Biochemist: The target is a bacterial DUF4326 domain-containing protein, possibly just one domain of it.

Target sequence: MCKVLNARQVGKHASATRVYIGRPSKWGNPFVIGRDGSRAEVVAKYRAWIVTQPALMNALEELRGRDLVCWCAPLACHGDVLIDLANRR

Starting nanobody: QVQLVESGGGSVQAGGSLRLSCAASGNISDFWEVGWFRQAPGKEREGVAALVILHGLTYYADSVKGRFTVSLDNAKNTVYLQMNSLKPEDTALYYCAAWDVRLSEGDDEEPQYNYWGQGTQVTVSA

Predicted complex (target, then binder):
């Protein structure tokens, strides 16, 4: 089962089973807590935004079946959005 | 060592326009975000506009929405702030700043601007 992992725990190097989704990668969340709202509001903004980005939507297959690495786990973050979108049928 | 240099400031009458430039000595595409800030005498520095370089997302303070536009010219390694319909309250020293996330330790919170320019003065007369 694909998971969102914390880079402080596992490192941020890509592998066959892991992809780094933090900044400055293309997957990095452009919305920030405070300026763009609460953690929940930032995650909601990311979800609404990414579906309007054809380049990112077309690239979701890169994430399918892999663990996603950021800095947020176990807190909610944009990785939860990406896991959901990348692993849909 | 990256340096940011602003230019394009000056004096205009209310209703006029100016375009500020922020030129980087390094590759501006290496930054996650470039922001424009301003500080009027006796006031705290405030954010005016920001551009997330990779995605082209823009942010504007409520006081400038619809009047200011931030943009990138990658070929010229420069971020611009187009300021239209200028008002006397826009009078300030304007700074550009850049957020290099490679210098931030895994922070998903506020932008952390690591590099700052020296500023360019904008004066808007009534």
């Amino acid at each position: 089962m694909c998971k969102v992992l914390n880079a402080r725990q596992v490192g941020k190097h890509a592998s066959a089973t892991r992809v780094y989704i933090g900044r400055p990668s293309k997957w990095g969340n452009p919305f920030v807590i405070g300026r763009d709202g609460s953690r929940a509001e930032v995650v909601a903004k990311y979800r609404a935004w990414i579906v309007t980005q054809p380049a990112l939507m077309n690239a979701l297959e890169e994430l399918r079946g892999r663990d996603l690495v950021c800095w947020c786990a176990p807190l909610a973050c944009h990785g939860d959005v990406l896991i959901d979108l990348a692993n849909r049928r | 060592q990256v340096q940011l240099v602003e230019s394009g400031g000056g004096s205009v009458q209310a209703g006029g326009s100016l375009r500020l430039s922020c030129a980087a000595s390094g590759n501006i595409s290496d930054f996650w975000e470039v922001g424009w800030f301003r500080q009027a005498p006796g006031k705290e520095r405030e954010g005016v506009a920001a551009l997330v370089i990779l995605h082209g997302l823009t942010y504007y303070a409520d006081s400038v929405k619809g009047r200011f536009t931030v943009s990138l010219d990658n070929a010229k390694n420069t971020v611009y702030l187009q300021m239209n319909s200028l008002k006397p309250e826009d009078t300030a020293l304007y700074y550009c700043a850049a957020w290099d996330v490679r210098l931030s330790e895994g922070d998903d919170e506020e932008p952390q601007y690591n590099y700052w320019g020296q500023g360019t003065q904008v004066t808007v007369s009534a």

Structural biologist: Every structure and binding effect here is computed, and none is measured.

Biochemist: Numbering sequentially along each chain, the first mutant changes the nanobody's CDR3: V to L at position 101, E to P at 105 and D to E at 108. What happens?

Structural biologist: Originally, V101 rests against the target's R23 and P24, E105 grazes its R8, and D108 forms a salt bridge with its R39. Computed binding goes down. The model cannot place this mutant reliably, so no single mutation can be blamed.

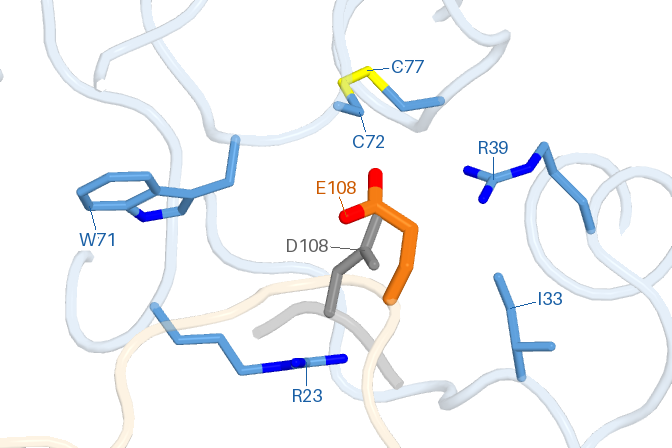
D to E at position 108 near target R23, R39 and W71, with the old side chain gray, the new one orange and target residues blue. These views use one predicted model apiece and draw its polar contacts as dashes; the text counts only contacts that most of the models share.

Biochemist: What about V to E at position 52, in CDR2?

Structural biologist: The valine lies against the target's P30. Computed binding hardly moves, and the parent sequence stays. Glutamate keeps that contact, perhaps through its methylene groups, though the nanobody's L57 loses touch with the target's F31.

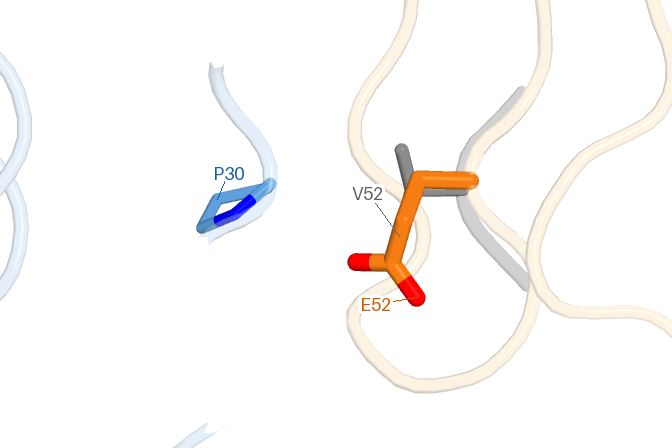
V to E at position 52, beside target P30.

Biochemist: And P to Q at position 111, in CDR3?

Structural biologist: The proline sits against the target's V32. This mutant is far more likely to bind, by the model, and becomes the parent sequence. Glutamine touches both V32 and the target's R35, while the nanobody's E109 gains a salt bridge to target R39. Removing the proline ring may let the loop settle differently.

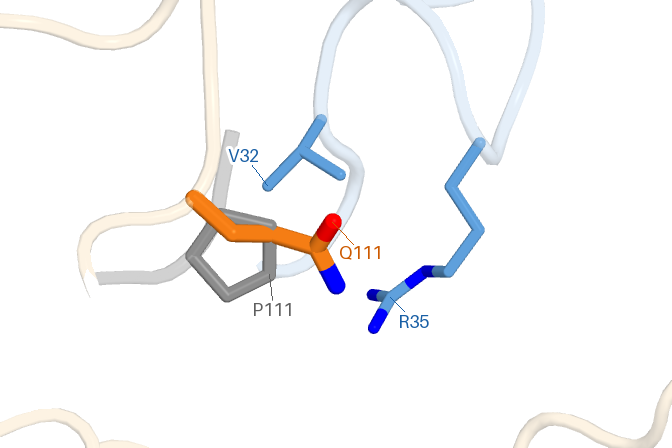
P to Q at position 111, with target V32 and R35.

Biochemist: With Q111 in place, how about Y to D at position 59, D to Y at 108 and E to Q at 110?

Structural biologist: In this parent sequence, Y59 leans on the target's R35, while D108 and E110 only brush its R23 and I33, respectively. The combination is expected to hurt badly. Y108 hydrogen-bonds to target N29 and meets I33, C77 and H78, but Q110 has no stable partner and the nanobody's E109 loses its backbone hydrogen bond with I33. D59 also lands near the target's D36, so repulsion may contribute.

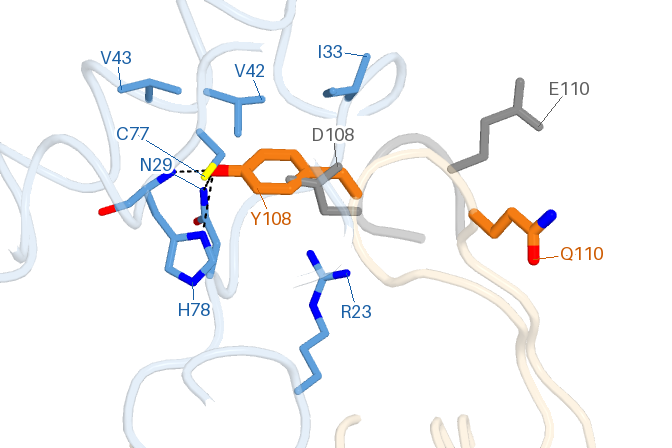
D to Y at position 108 and E to Q at 110, near target N29, I33, C77 and H78.

Biochemist: What does E to F at position 109 do?

Structural biologist: The glutamate bridges to the target's R39 and lies against its I33, their backbones hydrogen-bonded. Computed binding drops. Phenylalanine keeps the backbone bond and touches target I33, R39, V42 and C77. In this setting, the extra nonpolar contact may not repay the lost salt bridge.

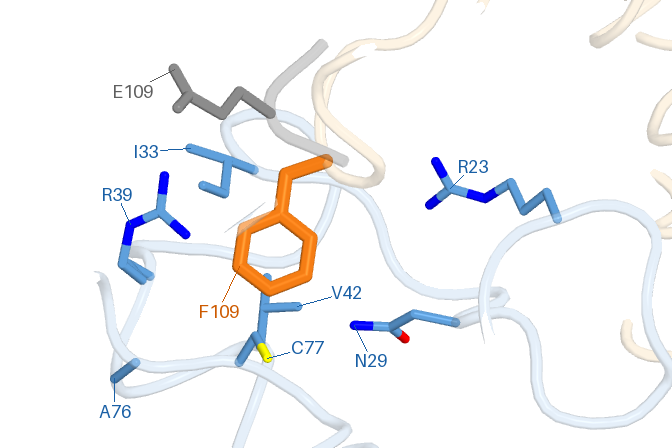
E to F at position 109, among target I33, R39, V42 and C77.

Biochemist: Take L to F at position 54, G to E at 106 and D to L at 107.

Structural biologist: L54 rests on the target's K26, G106 skims its R8 and W71, and D107 hydrogen-bonds through the backbone to its R23. The mutant is much less likely to bind, by the model. Yet F54 keeps K26, E106 forms a salt bridge with R8, and L107 meets R23 and W71. The nanobody's H55 and Y59 even gain hydrogen bonds. Position 107 loses its bond and the nanobody's W32 leaves target P30, but the contacts offer no clear culprit.

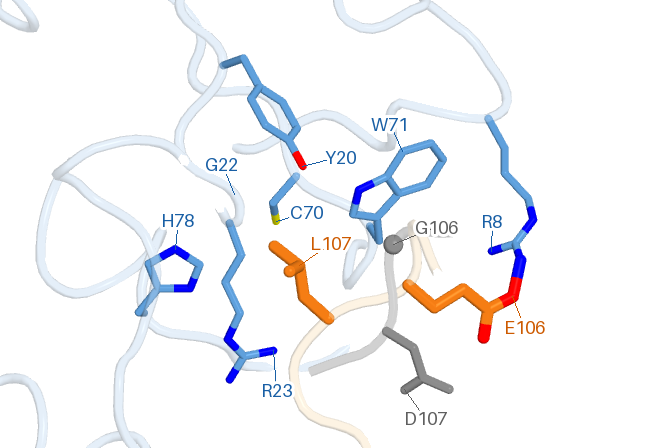
D to L at position 107 and G to E at 106, near target R8, R23 and W71.

Biochemist: How does H to T at position 55 fare?

Structural biologist: This CDR2 histidine hydrogen-bonds to the backbone of the target's K26 and nestles against both K26 and W49. Computed binding falls steeply. Threonine retains only W49. It can hydrogen-bond too, but is probably too short to span the two target residues as the ring does.

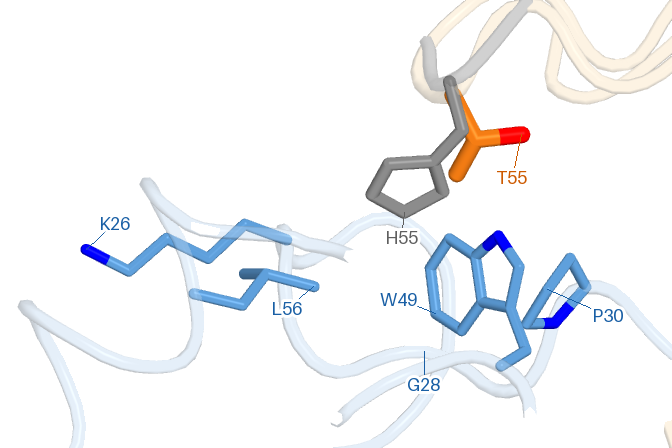
H to T at position 55, with target K26 and W49.

Biochemist: And G to P at position 106?

Structural biologist: The glycine makes only glancing contact with the target's R8 and W71. The mutation is expected neither to help nor to hurt, and is not kept. Proline settles against W71, so the loop seems to accept a rigid residue here without profiting from it.

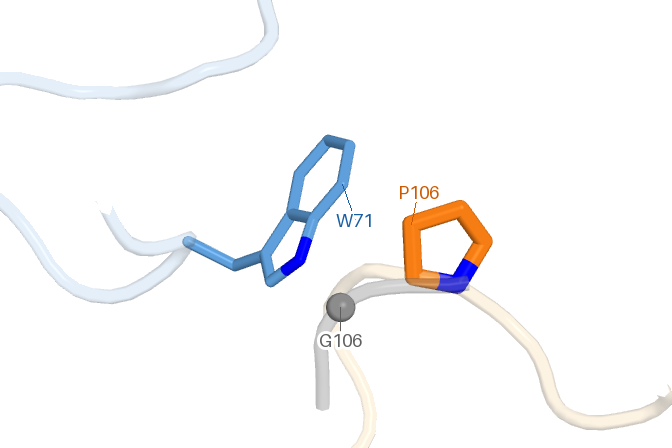
G to P at position 106, beside target W71.

Biochemist: What about L to T at position 57?

Structural biologist: The leucine covers the target's P30 and F31. Computed binding stays about level, so the parent sequence stands. Threonine touches target P30 and W49 instead. Elsewhere, the nanobody's H55 picks up target G28 and P30, its E109 reaches C72, and its W32 loses P30. These shifts may offset one another.

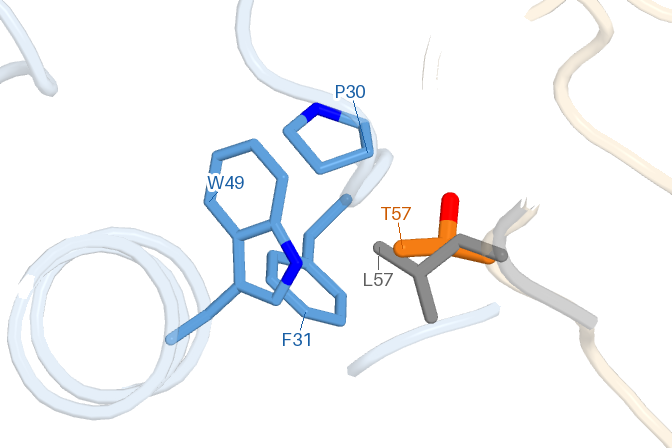
L to T at position 57, with target P30, F31 and W49.

Biochemist: Suppose we combine W to Y at position 99, V to A at 101 and D to E at 107.

Structural biologist: W99 lies against the target's R23 and V32, V101 against its R23 and P24, and D107 has the backbone bond to R23. This mutant is about as likely to bind, by the model, and is set aside. Y99 only grazes R23, while A101 keeps both partners. E107 touches target C72 and forms a salt bridge with R39 as the nanobody's E109 loses its own, which looks like an even trade.

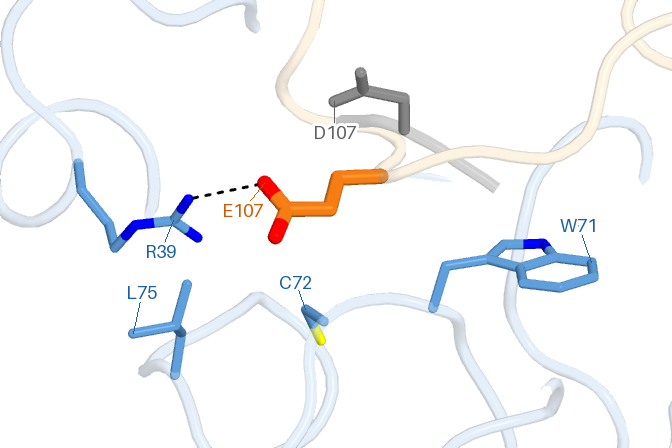
D to E at position 107, near target R39 and C72.

Biochemist: And D to V at position 108?

Structural biologist: The aspartate is only just in contact with the target's R23. Replacing it is expected to hurt, even though V108 gains a backbone hydrogen bond to R23. The contacts do not explain this, although losing a negative charge near an arginine could matter.

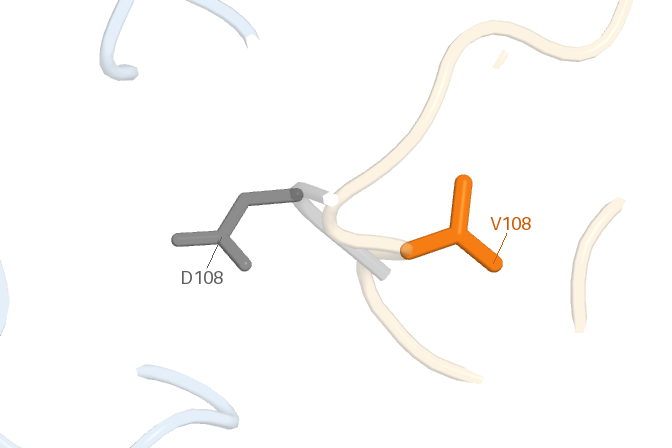
D to V at position 108, with the old binder laid onto the new pose and no target residue close enough to draw.

Biochemist: What happens with L to H at position 54?

Structural biologist: The leucine lies along the target's K26. Computed binding goes down sharply. Histidine leaves K26 and merely brushes target P24, and new hydrogen bonds from the nanobody's H55 and Y59 do not compensate. Lysine has a long hydrocarbon stem, which probably suits leucine better than a polar ring.

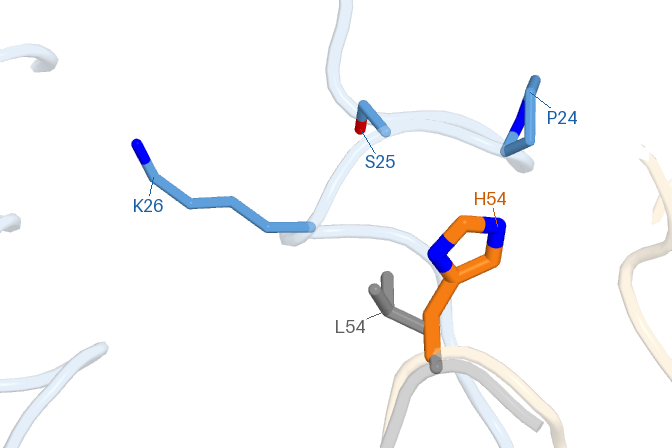
L to H at position 54, near target P24 and K26.

Biochemist: How about E to P at position 110?

Structural biologist: The glutamate has just a light touch on the target's I33. The mutant is less likely to bind, by the model. Proline skims target V32, and the nanobody's Y59 gains a bond to target D36. However, neighboring E109 loses its hold on both I33 and R39, suggesting that proline bends this stretch of loop out of register.

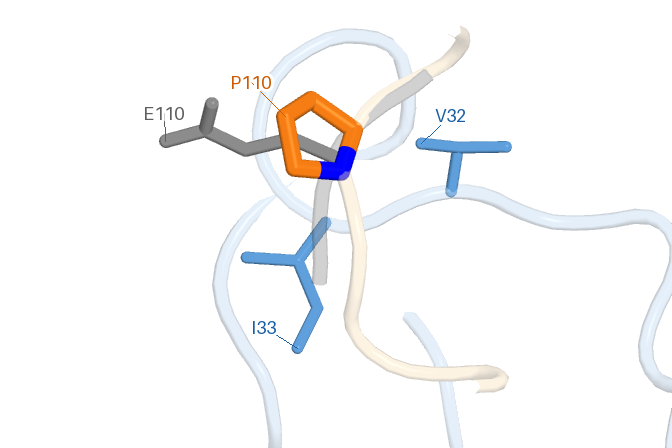
E to P at position 110, with target V32 and I33.

Biochemist: Consider A to V at position 50, L to Y at 57 and Y to R at 113.

Structural biologist: A50 and Y113 each graze the target's R35, and L57 covers its P30 and F31. Together these are expected to hurt a great deal. No dependable complex emerges, so crowding from the larger residues, or repulsion between R113 and R35, is only conjecture.

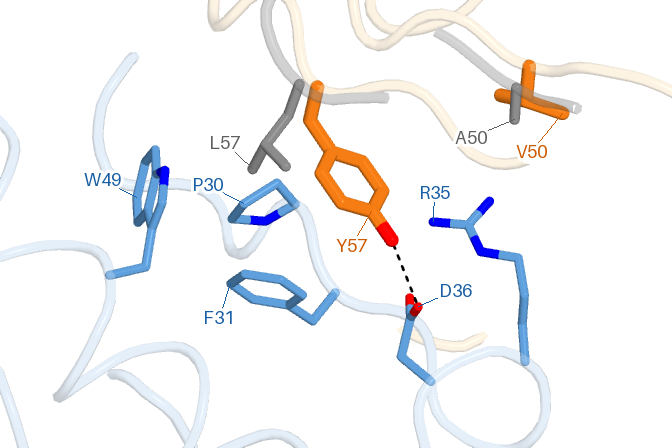
L to Y at position 57 and A to V at 50, near target P30, F31 and R35.

Biochemist: And L to D at position 57, Y to R at 59 and D to Y at 108?

Structural biologist: L57 sits on the target's P30 and F31, Y59 on its R35, and D108 at the edge of its R23. Computed binding plunges, and the model finds no convincing arrangement. A charge against a nonpolar patch and an arginine facing another arginine are both plausible liabilities, but neither is isolated.

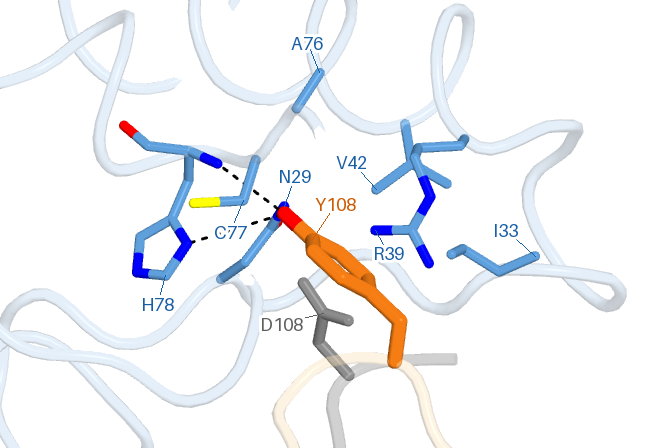
D to Y at position 108, near target N29, I33, R39 and H78.

Biochemist: What does D to Y at position 108 do alone?

Structural biologist: Again, the aspartate only brushes the target's R23. Computed binding declines. Tyrosine makes the same faint contact, while the nanobody's W99 loses R23 and its Y59 gains target D36. As with valine, the missing charge may matter. This mutation may thus account for part of the predicted loss in the combinations containing it.

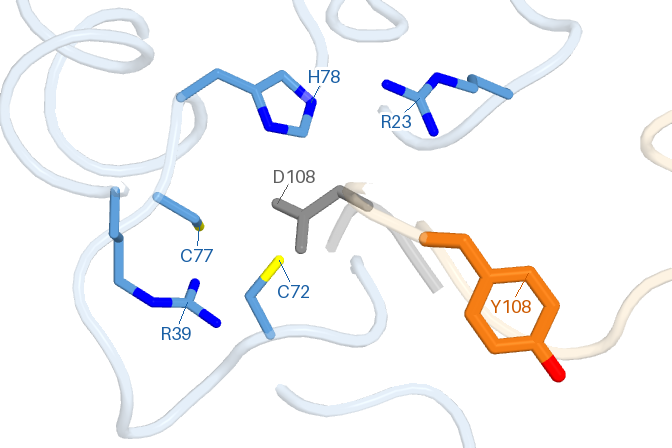
D to Y at position 108, with target R23, R39, C72 and H78.

Biochemist: What about W to Y at position 99, G to P at 106 and E to F at 109?

Structural biologist: W99 contacts the target's R23 and V32, G106 skims its R8 and W71, and E109 holds its I33 and R39. The mutant is more likely to bind, by the model, and becomes the parent sequence. Y99 just grazes R23, while P106 rests on W71 and makes a backbone hydrogen bond to R8. F109 keeps the backbone bond with I33 and lies among target I33, R39, V42, V43, C72 and C77. The nanobody's unchanged D108 gains hydrogen bonds to target N29, W71 and C72. Since P106 alone is neutral and F109 alone unfavorable, the mutations probably cooperate to reseat the loop.

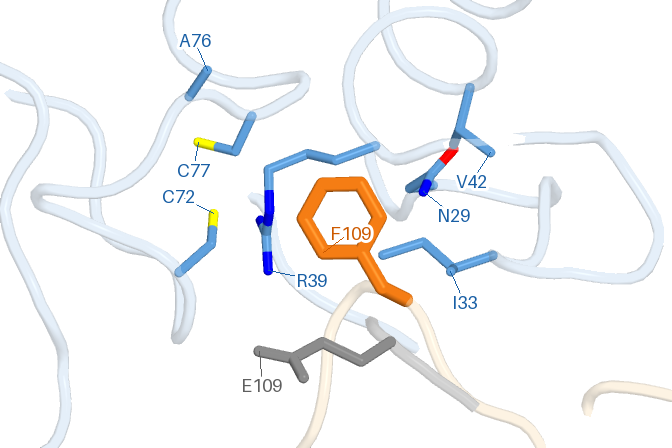
E to F at position 109, among target I33, R39, V42, C72 and C77.

Biochemist: On that parent sequence, what does D to S at position 108 do?

Structural biologist: D108 now makes backbone hydrogen bonds to the target's R23 and N29, bonds to the backbone of its W71 and C72, and fits against those residues and H78. The mutation is expected to hurt severely. Serine retains only a faint touch on R23, probably lacking the reach and the carboxylate needed to sustain that network.

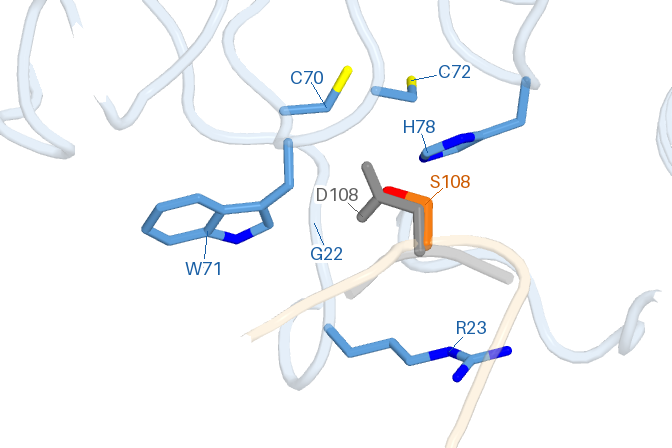
D to S at position 108, near target R23, W71, C72 and H78.

Biochemist: Which design comes out best overall?

Structural biologist: The one with P to Q at position 111, W to Y at 99, G to P at 106 and E to F at 109. By the model, it is far more likely to bind than the starting nanobody, and its interface is confidently predicted.

Final sequence: QVQLVESGGGSVQAGGSLRLSCAASGNISDFWEVGWFRQAPGKEREGVAALVILHGLTYYADSVKGRFTVSLDNAKNTVYLQMNSLKPEDTALYYCAAYDVRLSEPDDFEQQYNYWGQGTQVTVSA

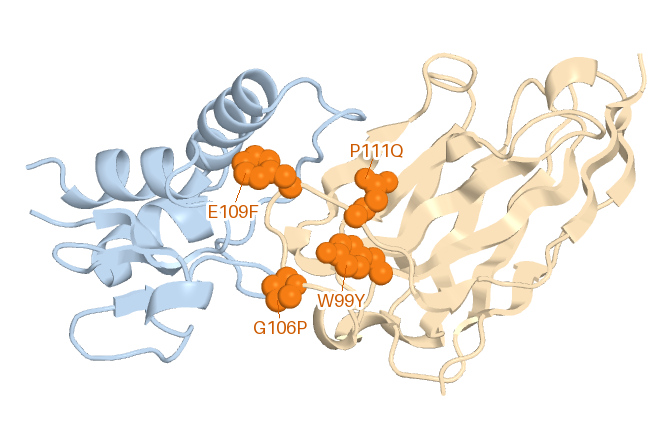
The whole final complex, with the target pale blue, the nanobody pale orange and side chains that differ from the start as orange spheres.

Biochemist: So what does this target want from a binder?

Structural biologist: In CDR2, the predictions favor leucine at 54 against the target's K26, and histidine at 55 spanning its K26 and W49. Positions 52 and 57, over target P30, are more forgiving, accepting glutamate and threonine respectively. In CDR1, W32 covers target R23, P24, G28 and P30, and E33 pairs with target R35, though neither is varied here.

In CDR3, they favor aspartate at 108 to engage the backbone of target W71 and C72, and glutamine over proline at 111. Phenylalanine at 109 suits the largely nonpolar patch around target I33 and V42, but is favored only in the company of Y99 and P106.

They disfavor replacing D108, shortening H55, and putting histidine at 54 or proline at 110. Like charges facing the target's R35 or D36 are also suspect, though they appear only in combinations.